# Mutating a minibinder against a MOSC domain protein

The target was a MOSC domain-containing protein from Pseudomonadota.

Target sequence: MATLIGIAKTSKLLAEMEELTEAQIEIDSGLQGDARGTKRQRQISILFEDDWKDACNELGADLSWLTRRANLFVSGMRAPREPGARIKIGNVELEVRVETEPCDLMDKQHKGLRATLEDDWRGGVCCSVQKPGNIKIGNDVKIVRDT

Starting binder sequence: GVLELLKEEYELMIAQGSGSDDPIEREELEEFYERVFAGLEPDDEEALALLREIIESRISQAKRKGRSVERYAYEKALLERLRRRQ

Predicted complex (target, then binder):
């Protein structure tokens, strides 16, 4: 069973990430109050705990998930690696648009980090909001199937 | 201002990735660089540092992804102009 275990935002560009226990997800702005959520195809970023742990283990470091600056942290599943995948968190639905591709700027946080995130979409996914709503730590996370 | 535009671009690169080879996004980035260079003051050290990091990261990404010669050459020329301003 996949579970939402982290929520974070930054209200000012390039400021430290602020952890939350719940948040409102909005159609056109992503996570309410997040400075980065107004880009339509990349409104919400999700990092997956096992993917992040694999990258950190390969790097030999124990880094907080906040190092990635993602909005959401999910345990119990890995990135779906499929553009168009639908992810449900509580009543909120998100559509995966692209992987959150690692770039050289991640190495400012820790040298070598970019390379460990390159495979298997370990850096997470960027999503657009399909159904808005409130989310909170402990919400179930699942892939929505239309069959 | 220019500094705020550069901060937004920097944040997008680290928080959402530089992602796809979408041609429309590439053209918008080229317009972004042109606007930045037109408004960038030679002694704005914070803005220059951000711009250099952005350009260097995009060039590195272009090399890894095998982007077209034209796009790579353009970004390389921007980096050369930035280095000459130091």
């Amino acid at each position: 069973m996949a579970t939402l275990i982290g929520i974070a935002k930054t209200s000012k560009l390039l400021a430290e990430m602020e952890e939350l226990t719940e948040a409102q997800i909005e159609i056109d702005s992503g996570l309410q109050g997040d400075a980065r959520g107004t880009k339509r195809q990349r409104q919400i970023s999700i990092l997956f705990e096992d993917d992040w742990k694999d990258a950190c283990n390969e790097l030999g470091a124990d880094l907080s998930w906040l190092t990635r600056r993602a909005n959401l942290f999910v345990s119990g599943m890995r990135a779906p690696r499929e553009p168009g995948a639908r992810i449900k968190i509580g009543n909120v639905e998100l559509e995966v648009r692209v992987e959150t591709e690692p770039c050289d700027l991640m190495d400012k946080q820790h040298k070598g980090l970019r390379a460990t995130l390159e495979d298997d979409w370990r850096g997470g996914v960027c999503c657009s909001v399909q159904k808005p709503g409130n989310i909170k730590i402990g919400n179930d996370v699942k892939i929505v199937r239309d069959t | 201002g220019v500094l705020e535009l550069l901060k937004e671009e920097y944040e997008l690169m680290i928080a959402q990735g530089s992602g796809s080879d979408d041609p429309i996004e590439r053209e918008e980035l080229e317009e972004f660089y042109e606007r930045v260079f037109a408004g960038l003051e030679p002694d704005d050290e914070e803005a220059l540092a951000l711009l250099r990091e952005i350009i260097e990261s995009r060039i590195s990404q272009a090399k890894r992804k095998g982007r077209s010669v034209e796009r790579y050459a353009y970004e390389k020329a921007l980096l050369e102009r930035l280095r000459r301003r130091q």

All structures and outcomes below were computed rather than measured, so treat them as plausible but unverified predictions.

## Helix 1 and the surrounding salt bridges

Step 1 was E8R/Y10L/S57G, and the variant was predicted to perform on par with the starting design, which remained the reference (the best design so far). In the binder's helix 1, E8 had formed a salt bridge with target K39, whereas R8 lay against target L13. L10 kept the tyrosine's contact with target L105 but no longer reached target L14. In helix 3, G57 gave up the serine's contact with target L105, as did the unchanged binder M13. A new hydrogen bond from binder D22 to target Q41 may have offset these losses.

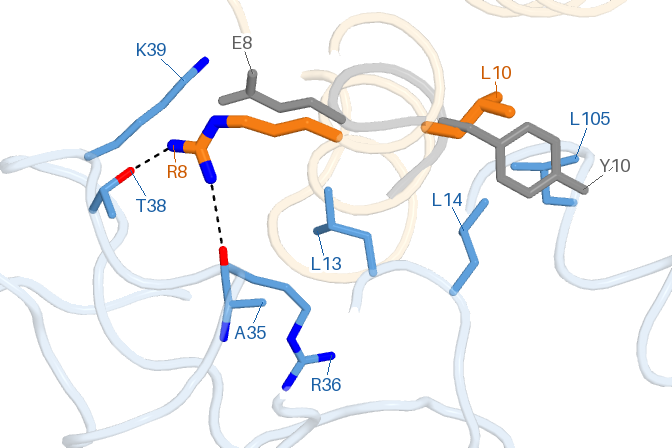
E8R and Y10L near target L13, L14, K39 and L105, with old side chains in gray, new ones in orange and target residues in blue. Throughout, dashed lines are the polar contacts of just the one model drawn; the discussion ignores those that don't recur across predictions.

After E11K/E25Q in step 2, the binder was expected to hold the target far more loosely than the reference did. Binder E11 had paired with target R36 and R69, hydrogen-bonded to the backbone of target L14, and nestled against target L13, L14 and R36. In helix 2, E25 had paired with target R42. The variant could not be placed reliably, so its contacts are unknown. A lysine facing arginines is an obvious suspect, although neutralizing position 25 may also have mattered.

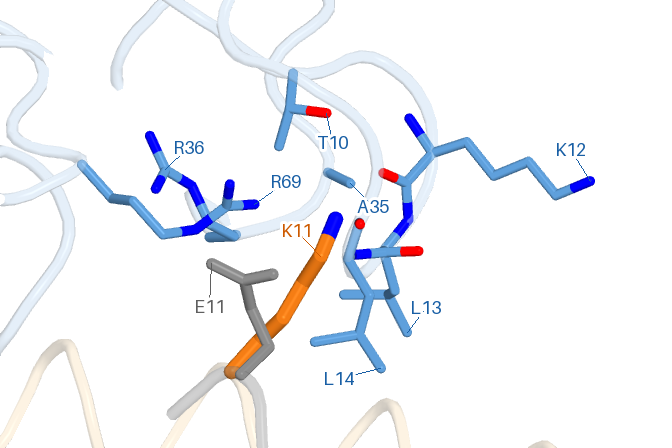
E11K, overlaid on the earlier design's pose, with target L13, L14, R36 and R69.

In step 3, the predicted affinity conferred by E8Q/R64Q trailed the reference by a wide margin. The mutations removed the charges behind the salt bridges from binder E8 to target K39 and from binder R64, in helix 3, to target D104. No dependable binding geometry emerged. Since step 1 had tolerated the loss of E8, I suspect R64Q more, though it was never tried alone.

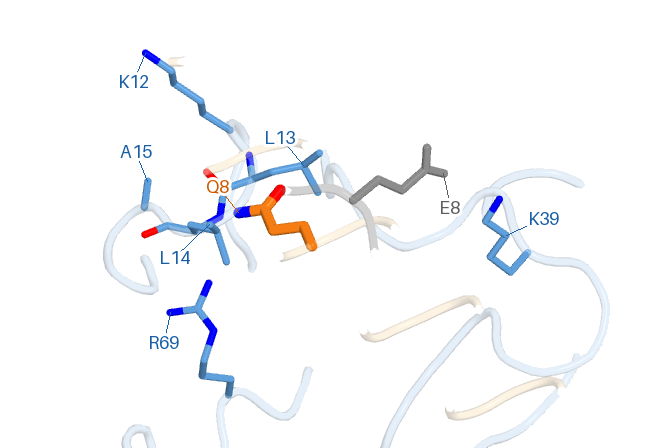
E8Q, superimposed on the earlier pose, near target L13, L14 and K39.

With I14M/E53Y/K65M in step 4, the prediction was that the binder might well bind less avidly. Binder M14 kept the backbone hydrogen bond to target R68 and the contact with target L105, but lost the isoleucine's packing against target R69. In helix 3, Y53 rested on target L105 and K108, and M65 on target E101, at the cost of the salt bridges to K108 and E101. Binder S57 also left target L105. The new packing apparently did not repay what was lost.

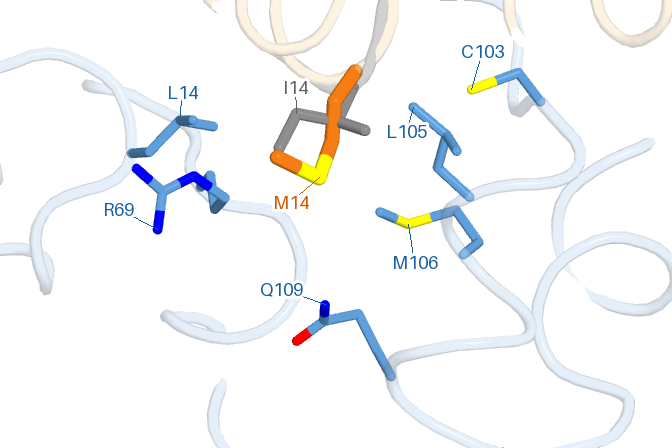
I14M among target L14, R69, L105, M106 and Q109.

Step 5 was E11R/R64Y, which I'd call a heavy loser for predicted binding. There was no trustworthy complex to inspect, but the old contacts suggest why. Position 11 again brought a positive charge toward target R36 and R69, and a tyrosine at 64 could not form the salt bridge to target D104. Either change could have been responsible.

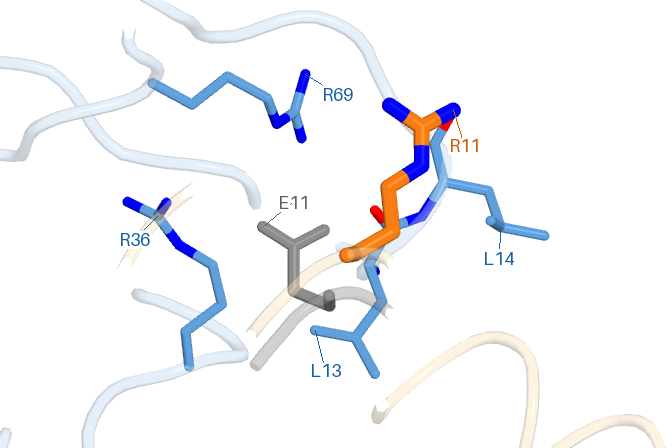
E11R with target L13, L14, R36 and R69.

In step 6, E8L/E11D/M13Q rendered the binder more potent in its computed binding, and the variant became the reference. Binder L8 exchanged the salt bridge to target K39 for nonpolar contact with target L13. The shorter D11 no longer touched that leucine, but it still paired with target R36 and R69 and bonded to the backbone of target L14. Binder Q13 lay on target L105 as the methionine had, while binder Q16 lost its bond to the backbone of target R36. My reading is that aspartate satisfied the arginines while leucine covered the hydrophobic surface beside them, but no single mutation can take the credit.

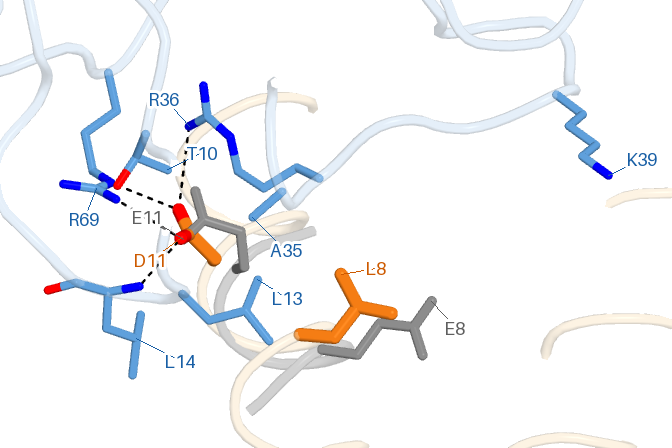
E11D and E8L beside target L13, L14, R36, K39 and R69.

## The surface around target R36 and R42

Step 7 introduced E4K/E25K, and the variant's predicted performance was far worse than the new reference's. Binder E4 had only grazed target L13, but E25 had formed a salt bridge with target R42. The variant's position on the target was uncertain. Repulsion between K25 and that arginine seems likely, and the added positive charge would generally suit this basic surface poorly.

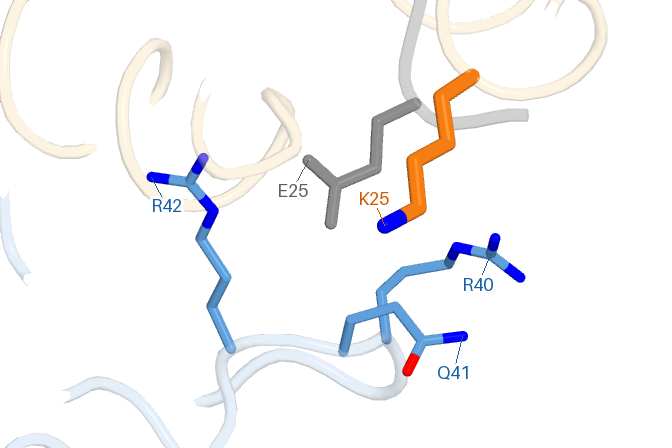
E25K, placed on the earlier design's pose, near target R40, Q41 and R42.

After D11V/A15Y in step 8, the modelled grip on the target was much looser than the reference's. Valine lacked the carboxylate that had engaged target R36 and R69. Binder A15, in helix 1, had brushed target R36, S45, R68, R69, T100 and C126, which suggests an enclosed spot with little room for tyrosine. With no credible placement for the variant, lost charge and crowding both remain inferences.

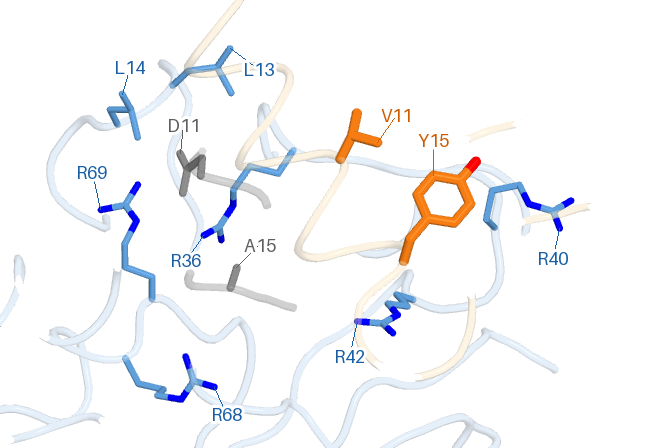
D11V and A15Y, overlaid on the earlier pose, with target L14, R36, R42, R68 and R69.

In step 9, the computed affinity of E25R/R64K fell far short of the reference's. Once more, the complex was too uncertain to read. Arginine at 25 put a like charge where glutamate had paired with target R42. Lysine at 64 preserved the charge, but may not have reproduced the way arginine bridged to target D104 while lying against target R114. The charge reversal is the simpler explanation.

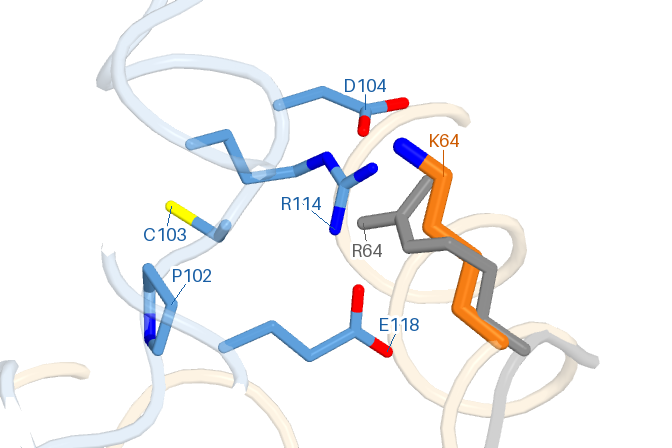
R64K, superimposed on the earlier pose, near target D104, R114 and E118.

With Q16R/E25D in step 10, the binder was predicted to bind more avidly, and both mutations were carried forward. At the end of helix 1, Q16 had hydrogen-bonded with target R42 and touched both it and target C126. R16 kept all that, adding a salt bridge to target D34 and hydrogen bonds to target N71 and the backbone of target G37. Its long side chain and guanidinium group plausibly gained enough to outweigh the nearby positive charge of target R36. Binder D25 lost the salt bridge to target R42, while binder E9 gained one to target K39 and binder E53 settled against target K108. The contacts point toward R16, although it was not tested alone.

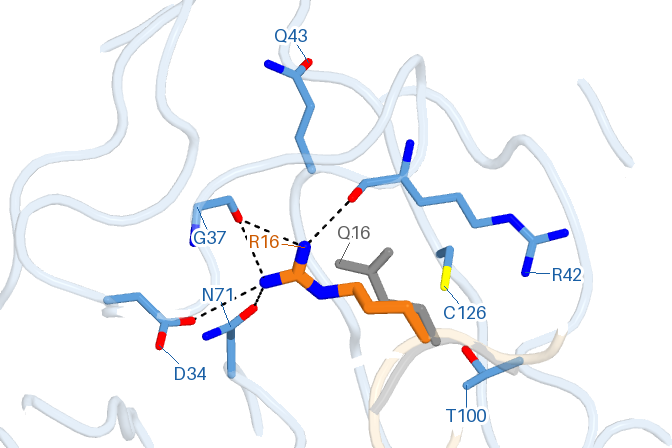
Q16R among target D34, G37, R42, N71 and C126.

## The target's loops at K39 and E101

Step 11 was L12N/Q61V, which I'd call a winner for predicted binding, and it became the reference. Binder L12 had leaned on target R36 and K39. N12 still touched K39, and its amide added a hydrogen bond to the R36 backbone. In helix 3, V61 traded the glutamine's hydrogen bond to target E101 for packing against target C103, a reasonable partner for a small hydrophobic side chain. Binder S18 now bonded to E101 instead, and binder R16 shifted a hydrogen bond from the backbone of target G37 to that of R36. Either mutation, or both, may have improved the fit.

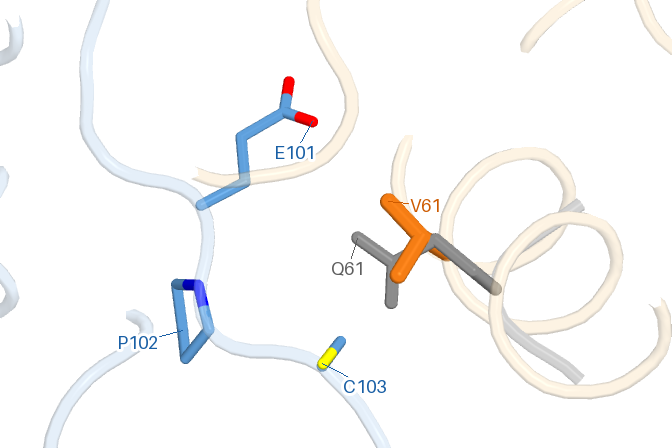
Q61V beside target E101, P102 and C103.

## The start of helix 1 and positions outside the interface

In step 12, L3R/L78A rendered the binder far less potent in its predicted binding. Neither position, in helices 1 and 4 respectively, made lasting contact with the target before or after. The bond from binder S18 to target E101 disappeared, but that hardly explains so large a drop. The leucines may have supported the binder's own fold.

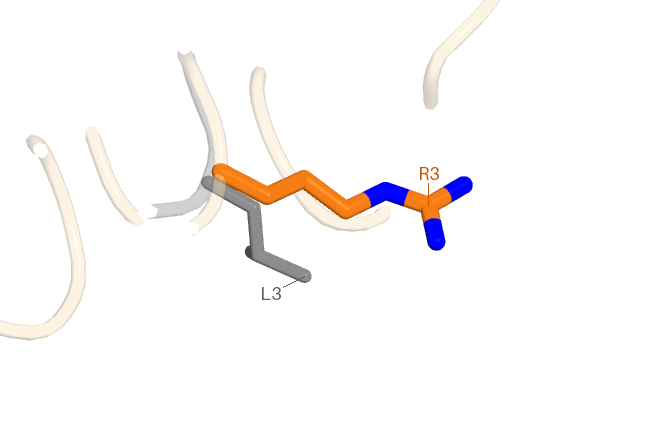
L3R, with no target residue close enough to be drawn.

The K7E/L48K variant of step 13 performed about as well as the reference in the prediction, and was not kept. Binder E7 lay against target L13 and L14 just as K7 had, so the aliphatic stem of the side chain probably mattered more than its charge. Position 48, in helix 3, had no consistent target contact as either residue.

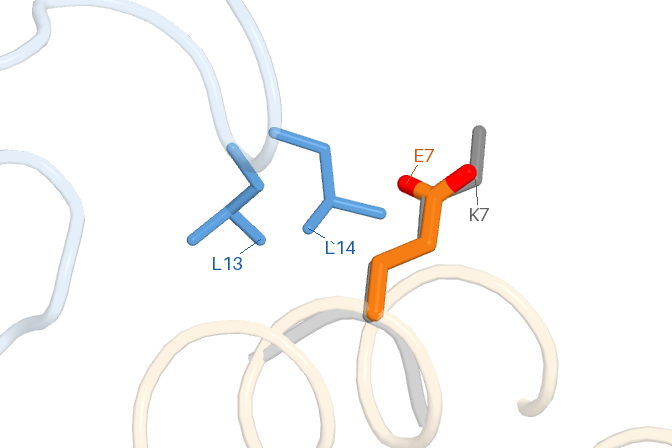
K7E next to target L13 and L14.

## Helix 2, the preceding loop and the target's L13–L14 patch

After D25I/S60L in step 14, the binder was expected to hold on more loosely than the reference did. In that reference, binder D25 had come to form a salt bridge with target R42. I25 packed against target Q41, R42 and V98 but could not pair charges, and L60 merely skimmed target D104, to which serine had hydrogen-bonded. Nearby contacts shifted too: binder E9 paired with target R42, binder R16 lost its backbone bond to that arginine, and binder D21 came close to the like-charged target E101. Both mutated sites faced charged partners, which probably made hydrophobic replacements a poor trade.

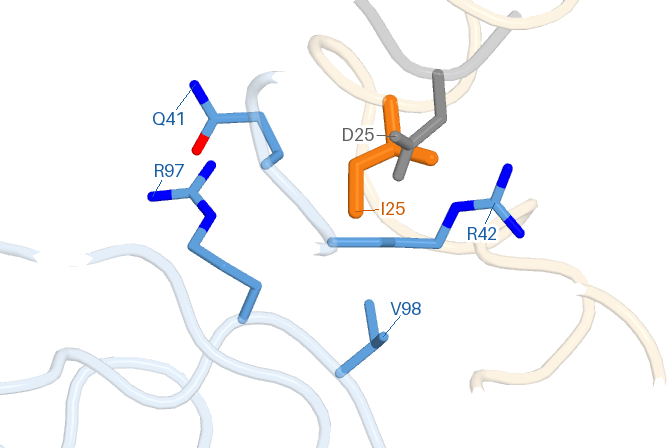
D25I with target Q41, R42, R97 and V98.

In step 15, the modelled affinity conferred by L8A/Y10R trailed that of the reference. Binder L8 had by then spanned target L13, R36 and T38, whereas A8 reached only L13. R10 kept the tyrosine's contact with target L105 but lost target L14. Binder D11 also lost its hydrogen bond to the target L14 backbone, although binder R16 gained one to target S45. Step 1 had shed the same tyrosine contact at no net cost, so the smaller residue at 8 or the new charge at 10 may have mattered more.

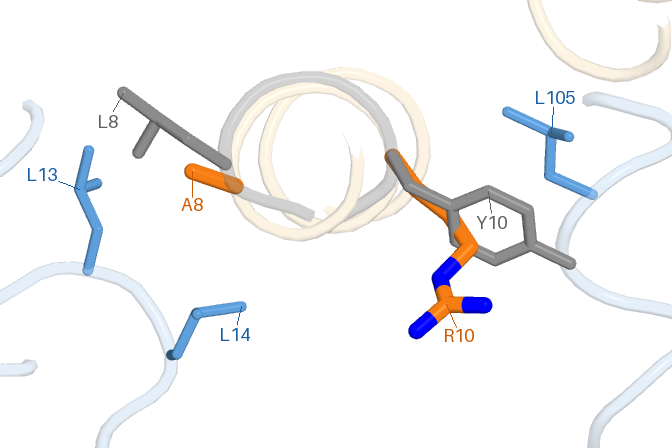
L8A and Y10R near target L13, L14 and L105, with the old binder laid onto the new pose.

With S18N/E27D in step 16, the binder looked likely to bind less avidly, going by the prediction. In the loop after helix 1, N18 only brushed target E101 and C103, losing the serine's hydrogen bond to E101. In helix 2, D27 lost the glutamate's salt bridge to target R40. Binder I14 also slipped off target Q109, and binder R16 moved its hydrogen bond from target R36 back to G37. Both swaps preserved polarity, so side-chain length and geometry were probably at issue.

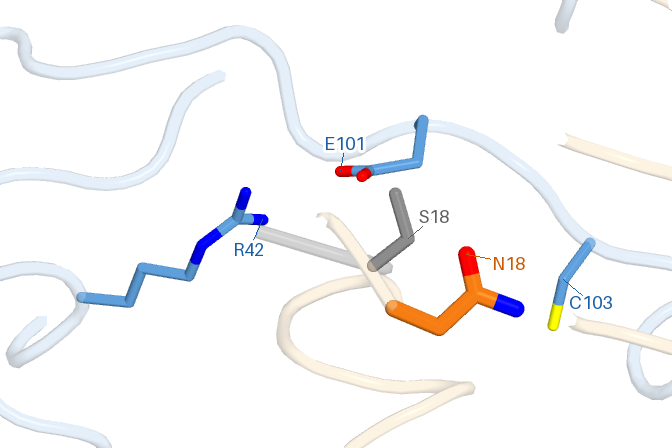
S18N near target R42, E101 and C103.

Step 17 was D11I/E31Q, and I'd call it a big loss for expected binding. Binder I11 touched target L14 and R69 but gave up the salt bridges to target R36 and R69 and the hydrogen bond to the L14 backbone. Binder K7 and L8 also lost their packing on the target's L13–L14 patch. In helix 2, Q31 dropped the salt bridge to target R40. That loss may have contributed, but the result fitted every other variant lacking an acid at 11.

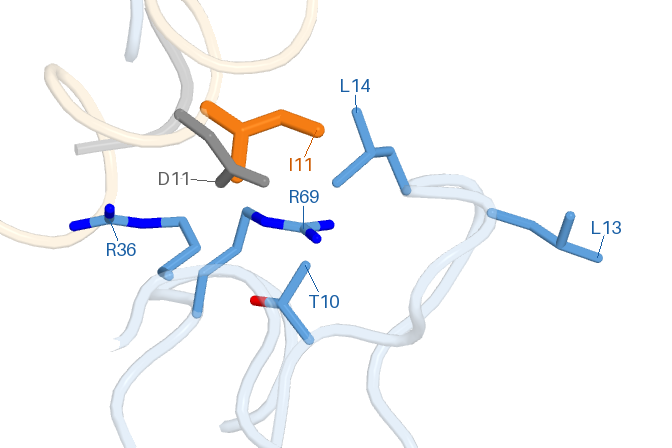
D11I among target T10, L13, L14, R36 and R69.

## The interface as a whole

The best design was the reference from step 11, carrying E8L/E11D/L12N/M13Q/Q16R/E25D/Q61V, and it was predicted to bind far better than the start.

Final binder sequence: GVLELLKLEYDNQIARGSGSDDPIDREELEEFYERVFAGLEPDDEEALALLREIIESRISVAKRKGRSVERYAYEKALLERLRRRQ

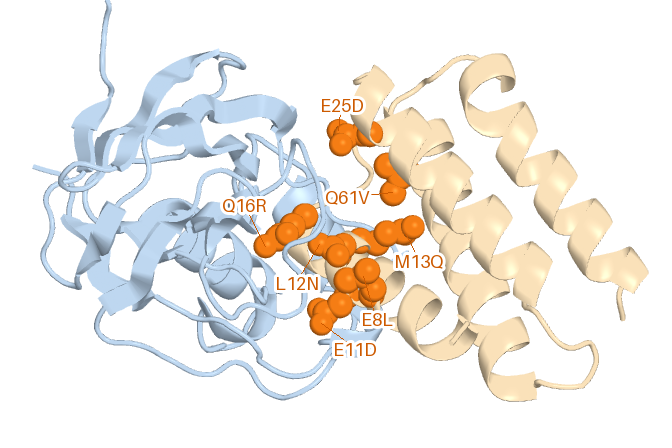
The whole final complex, with the target in pale blue, the binder in pale orange and side chains that differ from the start as orange spheres.

The predictions favor a binder anchored through helix 1, with the caveat that every step changed several residues together. The clearest preference is an acid at position 11, facing target R36 and R69: every variant with a basic or hydrophobic residue there fared far worse. Around it, they favor leucine at 8 against target L13, asparagine at 12 for the target R36 backbone, isoleucine at 14 against target R69 and L105, a small residue at 15, and arginine at 16 reaching target D34 and N71.

On the flanks, they favor serine at 18 for target E101 and an acidic helix 2, with position 25 facing target R42 and positions 27, 28 and 31 facing target R40. In helix 3, they favor serine at 60 and arginine at 64 for target D104, valine at 61 against target C103, and lysine at 65 near target E99 and E101. They argue against positive charge at 11 or 25, bulk at 15, and exchanging these flanking polar contacts for hydrophobic ones. They also suggest keeping the binder's leucines at 3 and 78, even though neither sits in the interface.